Designing a minibinder for a DUF4265 protein

The target is a DUF4265 domain-containing protein from Actinomycetes, represented by this sequence: MLNVTDIPAAEHPHSFPELTITRCCFSPAQSPFFTYGICYLDVVTIDSAHLVASVVQKSGHRTLRVALVADHQDRNQLHELLHGKVVEAALPHEWLQSTYLSVDLPPGTDPATLREALKAPAQAGALHWEIDS

The starting design is a 92-residue minibinder: SNLHTVRAQIGPFILDFIVKGASEKIMDKVVKFLKSKRPEFGLIMLKYRNKSYKEKAKPMLELAEKLAKEIRKKFGVDVEVDITELEKYLNQ

Modelled complex:
């Protein structure tokens, strides 16, 4: 079985399966894209199928996700704008295919500038975004 | 000759692409192809963020079936989508 989720076990299976607490350790550029309710440095348990079974401890990080609408004519301009805003804010982030952005928000981070830049494009249907805890 | 399963998981949704008769080299390409399509899965989750998982499940299924068709076409392999876990949401 191949798994395409981008939440790796902290390492491959360990010798302590009954007491294993596996931290979701993402590098600053690899905040979760597709796992919800789990953020960078959360402590989780892993089931026998190597899937997240529960969240033991929240780290206080949040995840801001943006999906650009693929056939929108301003998509490249939006990518450049949002990338610039994330870099200015010095936030860990990663793009997939220049169309899907995941941004790590350390505890206490207010992404106000990025939220402001997202408002009008979201209202125009050019992108969708959310913040997940 | 063997069955290979590529699992796409996003949020609560688990979609298994079951591939028959693919060489290891072809399977690497299938995995790479599906990984390149992760933004399309993400778009569904964000576009329908205020909808129930039942309401998200239909576009997820439609995307999975579209991708299975593309895999059959691009790589000439037999592939089926196992939607057992997705059906739990469709039938709520």
């Amino acid at each position: 079985m191949l798994n395409v989720t981008d939440i790796p076990a902290a390492e491959h299976p360990h010798s302590f399966p009954e007491l294993t607490i596996t931290r979701c350790c993402f590098s600053p550029a690899q905040s979760p894209f597709f796992t919800y309710g789990i953020c960078y440095l959360d402590v989780v348990t892993i089931d026998s199928a190597h899937l997240v079974a529960s969240v033991v401890q929240k780290s206080g990080h949040r995840t801001l996700r943006v999906a650009l609408v693929a056939d929108h004519q301003d998509r490249n301009q939006l990518h450049e704008l949002l990338h610039g805003k994330v870099v200015e804010a010095a936030l860990p982030h990663e793009w997939l295919q220049s169309t899907y952005l995941s941004v790590d928000l350390p505890p206490g981070t207010d992404p106000a500038t990025l939220r402001e830049a997202l408002k009008a494009p979201a209202q125009a249907g050019a992108l969708h975004w959310e913040i997940d805890s | 000759s063997n069955l290979h399963t590529v699992r796409a998981q996003i949020g609560p949704f688990i979609l298994d692409f079951i591939v028959k008769g693919a060489s290891e080299k072809i399977m690497d390409k299938v995995v790479k192809f599906l990984k390149s399509k992760r933004p399309e899965f993400g778009l569904i989750m964000l576009k329908y963020r205020n909808k129930s998982y039942k309401e998200k499940a239909k576009p997820m299924l439609e995307l999975a079936e579209k991708l299975a068709k593309e895999i059959r076409k691009k790589f000439g392999v037999d592939v089926e989508v196992d939607i057992t876990e997705l059906e739990k949401y469709l039938n709520q």

The site on the target combines strands and loops. The strands supply R65, V66, A67, L96, T99, Y100, H128, W129 and E130. The loops supply F34, Y36, Q97 and the N-terminal stretch from M1 to T5.

Every structure and binding effect here is computed, not measured. Each variant makes one substitution in the running best. At first that is the starting design, which has no reliable predicted position on the target.

1. Does L to E at position 46, in the binder's first helix, help or harm binding? It harms predicted binding, so the starting design stays. A hydrophobic side chain becomes a negatively charged one, but neither design docks reliably, so there are no contacts to compare.

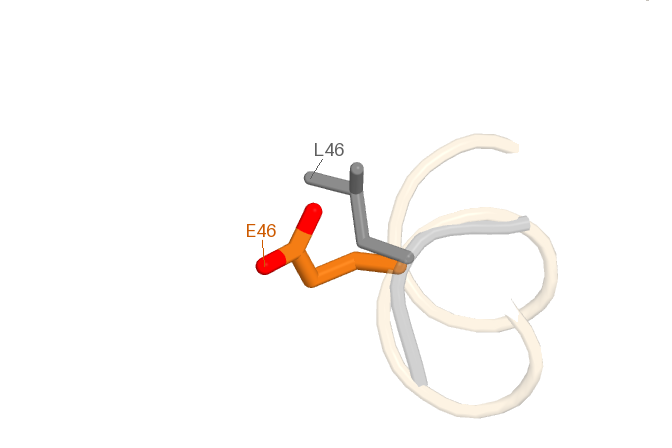
L to E at binder position 46, with the old side chain gray and the new one orange; target residues, blue in close-ups, are too distant to appear here. Only one of the repeated predictions is pictured each time, with dashes for its possible hydrogen bonds; the text goes by what most predictions agree on, which may be fewer bonds.

2. Is I to N at position 10, in the binder's first strand, one to keep, cut or shrug at? Cut it; predicted binding worsens. With no dependable placement before or after, contacts cannot say why. Asparagine generally suits a strand less well than isoleucine, which may play a part.

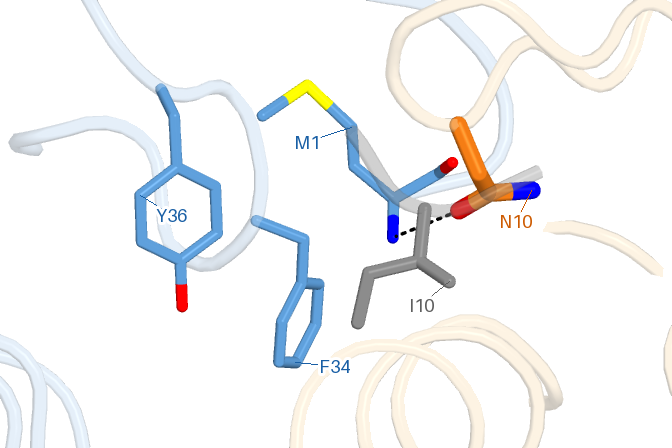
I to N at binder position 10, with target residues M1, F34 and Y36.

3. Is I to K at position 10 expected to increase affinity? No, a decrease is expected, and isoleucine stays. The docking is again uncertain. Since both a neutral polar residue and a charged one do worse, this strand position may prefer a hydrophobic side chain.

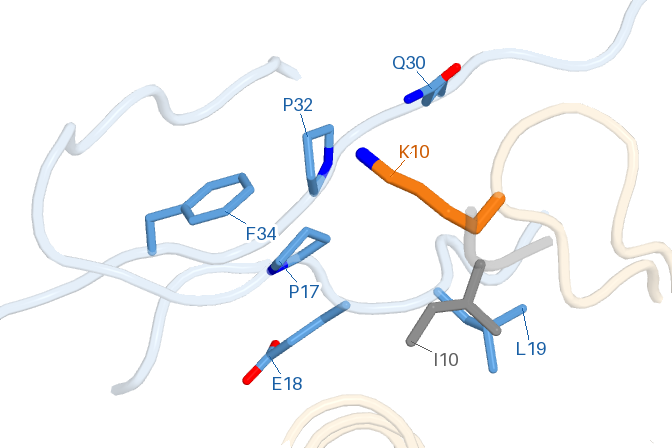
I to K at binder position 10, with target residues including E18, Q30, P32 and F34.

4. Does the variant with I to R at position 14 retain, exceed or fall short of the binding of the running best? It is predicted to fall short and is set aside. A long, charged side chain replaces a branched hydrophobic one in the binder's second strand. Neither design has a trustworthy interface that could explain the result.

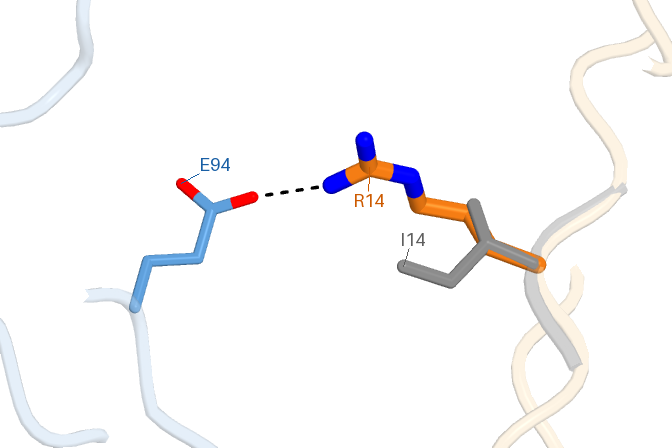
I to R at binder position 14, with target residue E94.

5. Can L to K at position 43, in the binder's first helix, be regarded as beneficial? No, it is predicted to be detrimental, and leucine stays. Lysine brings a positive charge to a nonpolar position, but the binder's placement remains unresolved, so the loss cannot be traced to a contact.

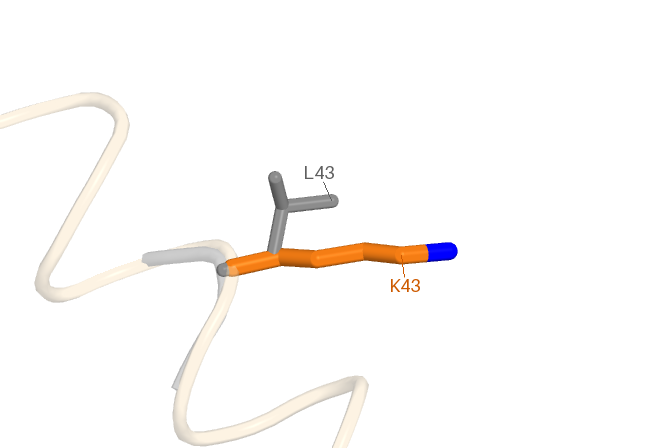
L to K at binder position 43, with no target residue near enough to draw.

6. Does M to W at position 45 enhance binding? No, predicted binding is about the same. Where the starting design has no clear placement, this variant rests its tryptophan, on the first helix, against the target's F34, T35 and Y36. An aromatic ring seems a natural partner for that patch, yet the contacts bring no clear gain, and methionine stays.

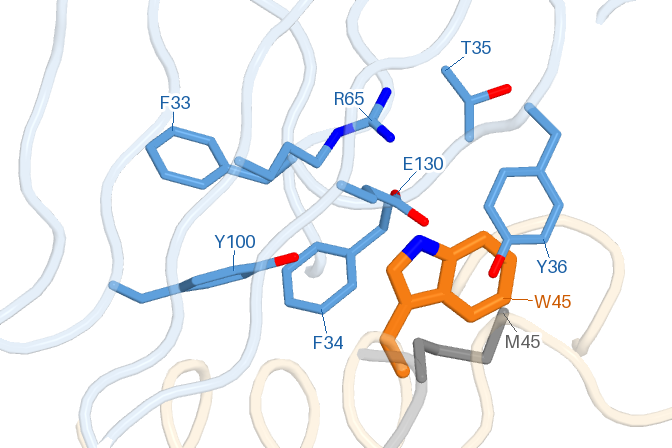
M to W at binder position 45, with target residues including F34, T35 and Y36.

7. Does K to E at position 58, in the binder's second helix, help or harm? It helps predicted binding, and this variant becomes the running best. The binder now has a defined placement, but its E58 makes no consistent contact with the target, so contacts do not explain the gain. Reversing the charge might act indirectly, perhaps by easing repulsion in a lysine-rich part of the binder.

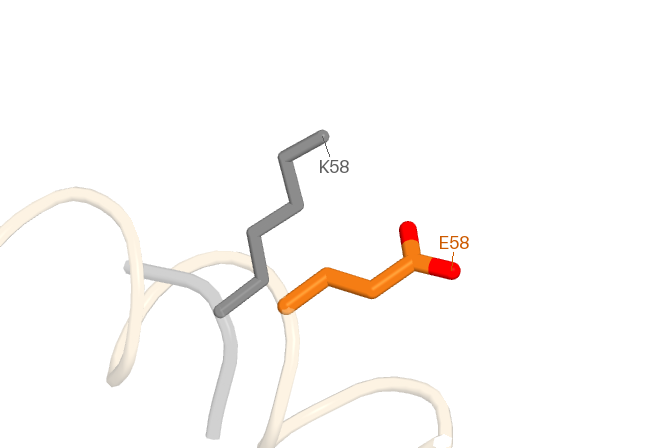
K to E at binder position 58, with no target residue near enough to draw.

8. What is the call on V to I at position 6: keep, cut or indifferent? Keep; predicted binding improves greatly, and the running best now carries both I6 and E58. Valine, in the binder's first strand, has no lasting contact with the target, whereas isoleucine sits against the target's V4. The binder also shifts. Its T5 and R7 now meet the target's M1, and its T5 forms a backbone hydrogen bond with the target's L2, while its R49 leaves the target's E130. Isoleucine keeps valine's strand-friendly branching and adds one carbon. That extra reach plausibly helps seat the target's N-terminal stretch alongside the binder's strand.

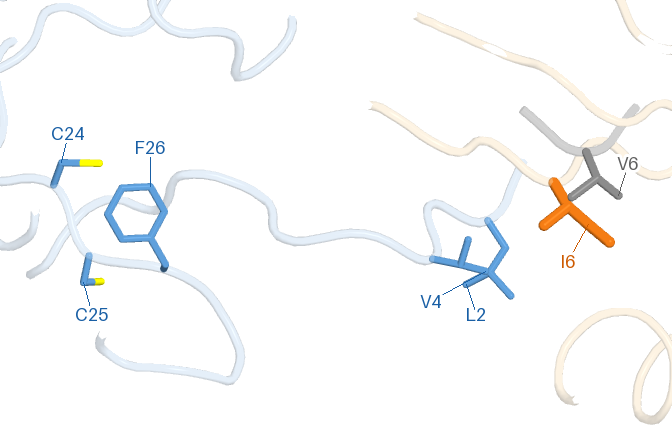
V to I at binder position 6, with target residues L2, V4, C24, C25 and F26.

9. Is L to D at position 46 expected to increase affinity? No, a large decrease is expected, and the variant is dropped. In the running best, this leucine nestles among the target's R65, V66, A67, Y100, H128, W129 and E130. With aspartate the binder docks differently: the new residue lies against the target's P32, F33 and F34, and hydrogen bonds to T35 and to the backbone from F33 to T35. A short, charged side chain probably cannot replace leucine against the rings and nonpolar surfaces of the original patch, and the new hydrogen bonds do not appear to compensate.

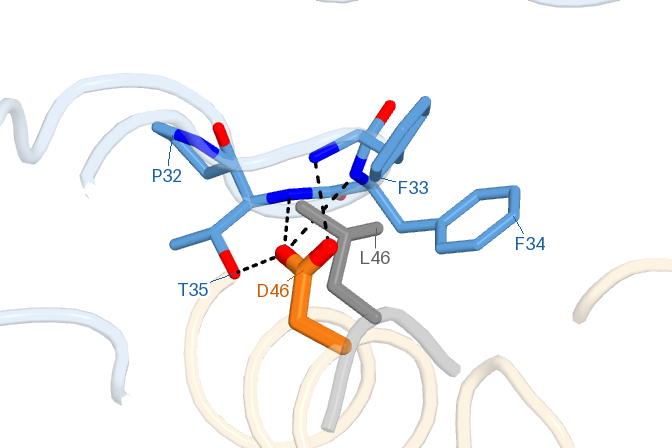
L to D at binder position 46, with target residues P32, F33, F34 and T35.

10. Does the variant with G to H at position 42 match, exceed or fall short of the running best? Its predicted binding falls far short, so glycine stays. This glycine, in the binder's first helix, only grazes the target's F34 and Y100. With histidine, no reliable docking remains. A likely reading is that the helix comes too close to those aromatic residues to leave room for a bulky ring.

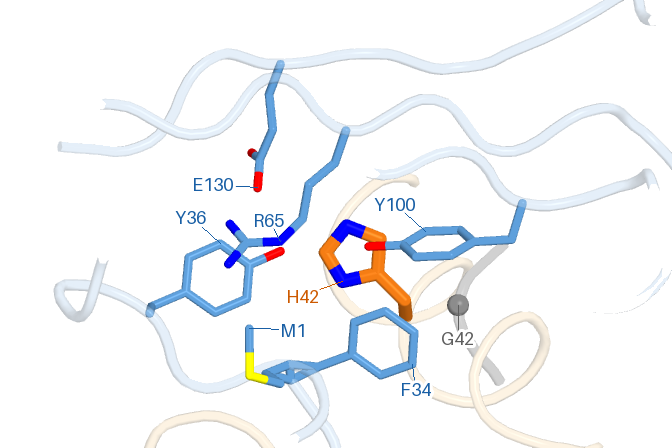
G to H at binder position 42, with target residues including F34, Y36 and Y100.

11. Can R to Y at position 38 be regarded as beneficial for engaging the target? No, it is computed to be detrimental and is not kept. Arginine reaches from the binder's first helix to both F34 and L96 of the target. Tyrosine retains only the F34 contact, and the binder's R7 also loses touch with the target's N3. A long, flexible side chain may span the two hydrophobic residues better than a rigid ring does.

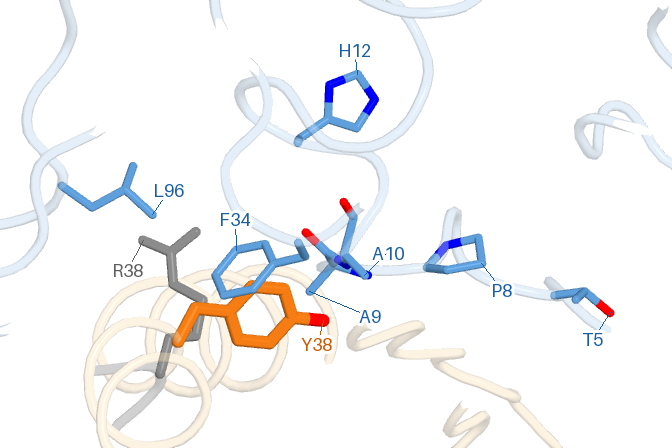
R to Y at binder position 38, with target residues including T5, F34 and L96.

12. Does Q to N at position 9, in the binder's first strand, enhance binding? No, it sharply reduces predicted binding, and glutamine stays. The binder's Q9 makes a backbone hydrogen bond to the target's T5, while asparagine loses that bond and merely brushes the target's F34. The binder's R7 and V31 also lose contact with the target's N3 and L2, respectively. Since the lost bond involves backbone, side-chain length may not be the whole story. Asparagine's weaker preference for strands could disturb the pairing.

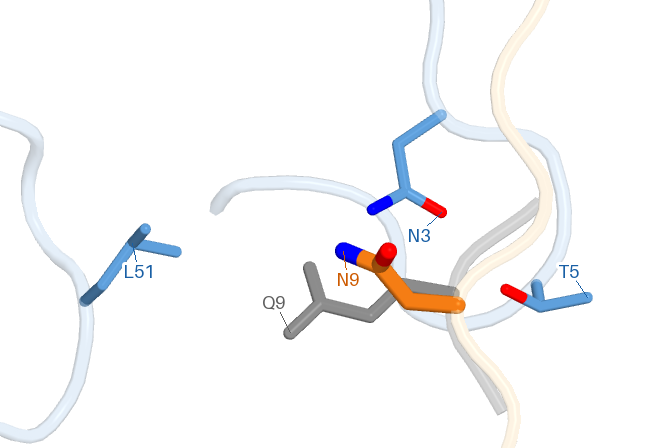
Q to N at binder position 9, with target residues N3, T5 and L51.

13. Does I to D at position 6 help or harm? It harms predicted binding, so isoleucine stays. Aspartate gives up the contact with the target's V4 and finds no stable partner. The binder's T5 and R7 come away from the target's M1, and the backbone bond between binder T5 and target L2 disappears. These are the contacts that arrive with isoleucine in variant 8. Valine lacks them too, which suggests that the position needs both hydrophobicity and enough reach.

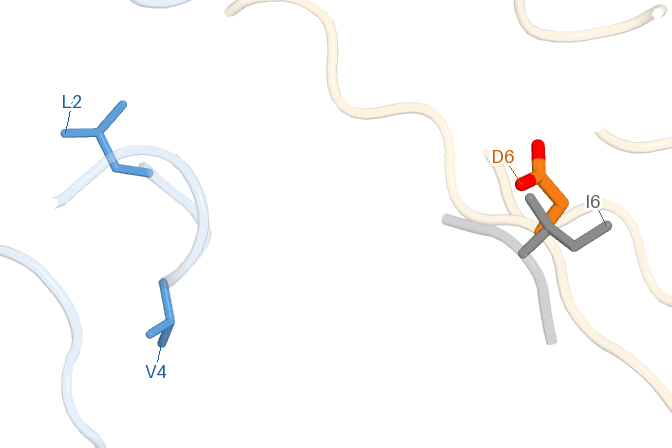
I to D at binder position 6, with target residues L2 and V4.

14. Is T to I at position 5 one to keep, one to cut, or immaterial? Cut it; predicted binding worsens greatly. Threonine, in the binder's first strand, lies against the target's M1 and pairs backbone to backbone with the target's L2. The isoleucine variant has no dependable placement. Both residues suit strands, so threonine's hydroxyl or smaller size may matter, though the contacts do not settle the cause.

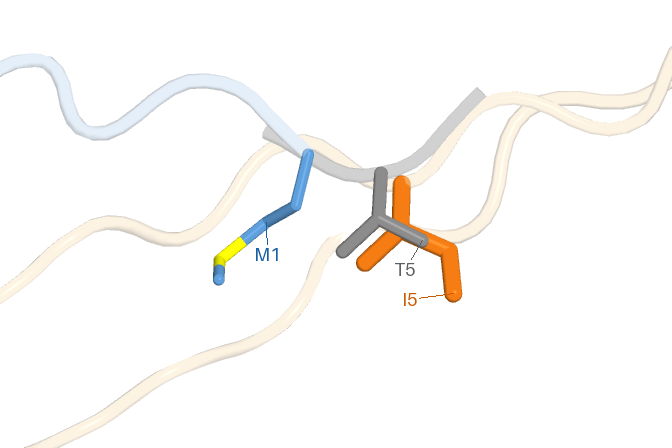
T to I at binder position 5, overlaid on the running best's pose, with target residue M1.

15. Is L to N at position 46 expected to raise affinity? No, a steep decrease is expected, and leucine stays. Its broad contact with the target's strands, including A67, Y100 and W129, gives way to an uncertain docking. Asparagine is uncharged and close to leucine in shape, so charge alone is unlikely to explain the results here. Loss of hydrophobic character fits glutamate, aspartate and asparagine alike.

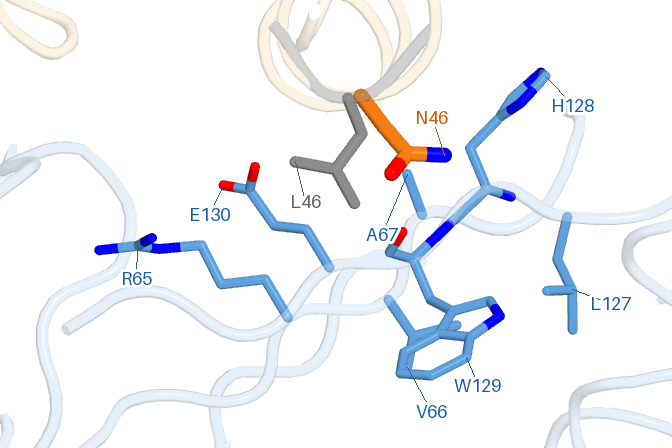
L to N at binder position 46, overlaid on the running best's pose, with target residues R65 to A67 and L127 to E130.

16. Does the variant with R to N at position 7 retain, exceed or fall short of the running best's binding? It is predicted to fall far short and is discarded. Arginine, in the binder's first strand, lies along the target's M1 and N3 while its backbone hydrogen bonds to the backbone of the target's L2 and V4. Asparagine holds no consistent contact, and the binder's L46 also loses the target's W129. Backbone pairing seems to depend on the side chain, perhaps through both packing and strand preference.

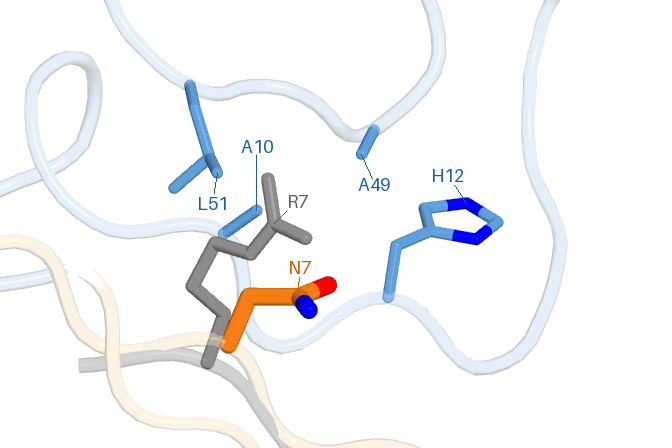
R to N at binder position 7, with target residues A10, H12, A49 and L51.

17. Can L to K at position 43 be considered beneficial now that the binder carries I6 and E58? No, it is predicted to be strongly detrimental, and the running best stands. Unlike in variant 5, there is now an interface to inspect: leucine rests on the target's A67, while the lysine variant cannot be placed reliably. Alanine's methyl group offers nothing to offset a charge, so a need for a nonpolar side chain would fit both results.

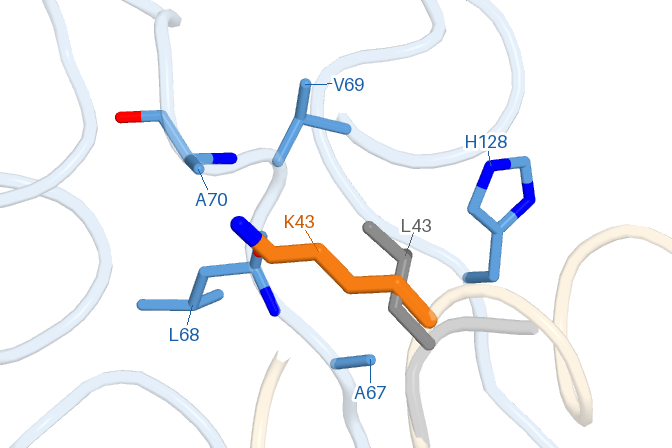
L to K at binder position 43, overlaid on the running best's pose, with target residues A67 to A70 and H128.

The best design overall carries K to E at position 58 and V to I at position 6. It is predicted to bind far better than the starting design, with a confidently modelled interface.

Its sequence is: SNLHTIRAQIGPFILDFIVKGASEKIMDKVVKFLKSKRPEFGLIMLKYRNKSYKEKAEPMLELAEKLAKEIRKKFGVDVEVDITELEKYLNQ

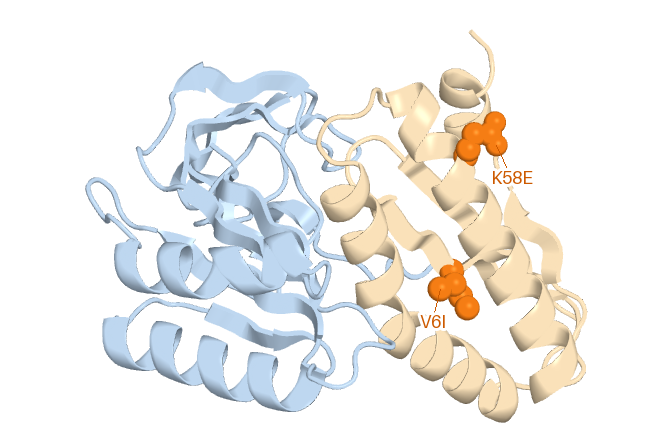
The final complex, with the target pale blue, the binder pale orange and the binder's substituted side chains, I6 and E58, as orange spheres.

The predictions favor a binder that holds this target in two ways. The first is a strand paired with the target's N-terminal stretch. Binder T5, R7 and Q9 supply backbone hydrogen bonds, while I6 sets a branched hydrophobic side chain against the target's V4. Threonine is favored over isoleucine at position 5, and longer side chains over asparagine at 7 and 9. Just beyond, the binder's hydrophobic I10 and the backbone of its G11 engage the target's F34.

The second is a helix laid across the target's strands. Binder L46 is its hydrophobic anchor, supported by a nonpolar L43, a tiny G42 and a long, flexible R38. Binder M45 touches the target's Y36, and tryptophan there brings no predicted gain in the starting design. The binder's V31, K35, P39 and K47 also make contact, but their preferences are untested. Away from the interface, glutamate is favored over lysine at binder position 58.

The predictions argue against polar or charged replacements at binder positions 6, 10, 14, 43 and 46, against bulk at 42, and against asparagine in the pairing strand. Above all, they favor keeping that strand's backbone bonds intact, with isoleucine against the target's V4 and leucine in the patch around the target's A67, Y100 and W129.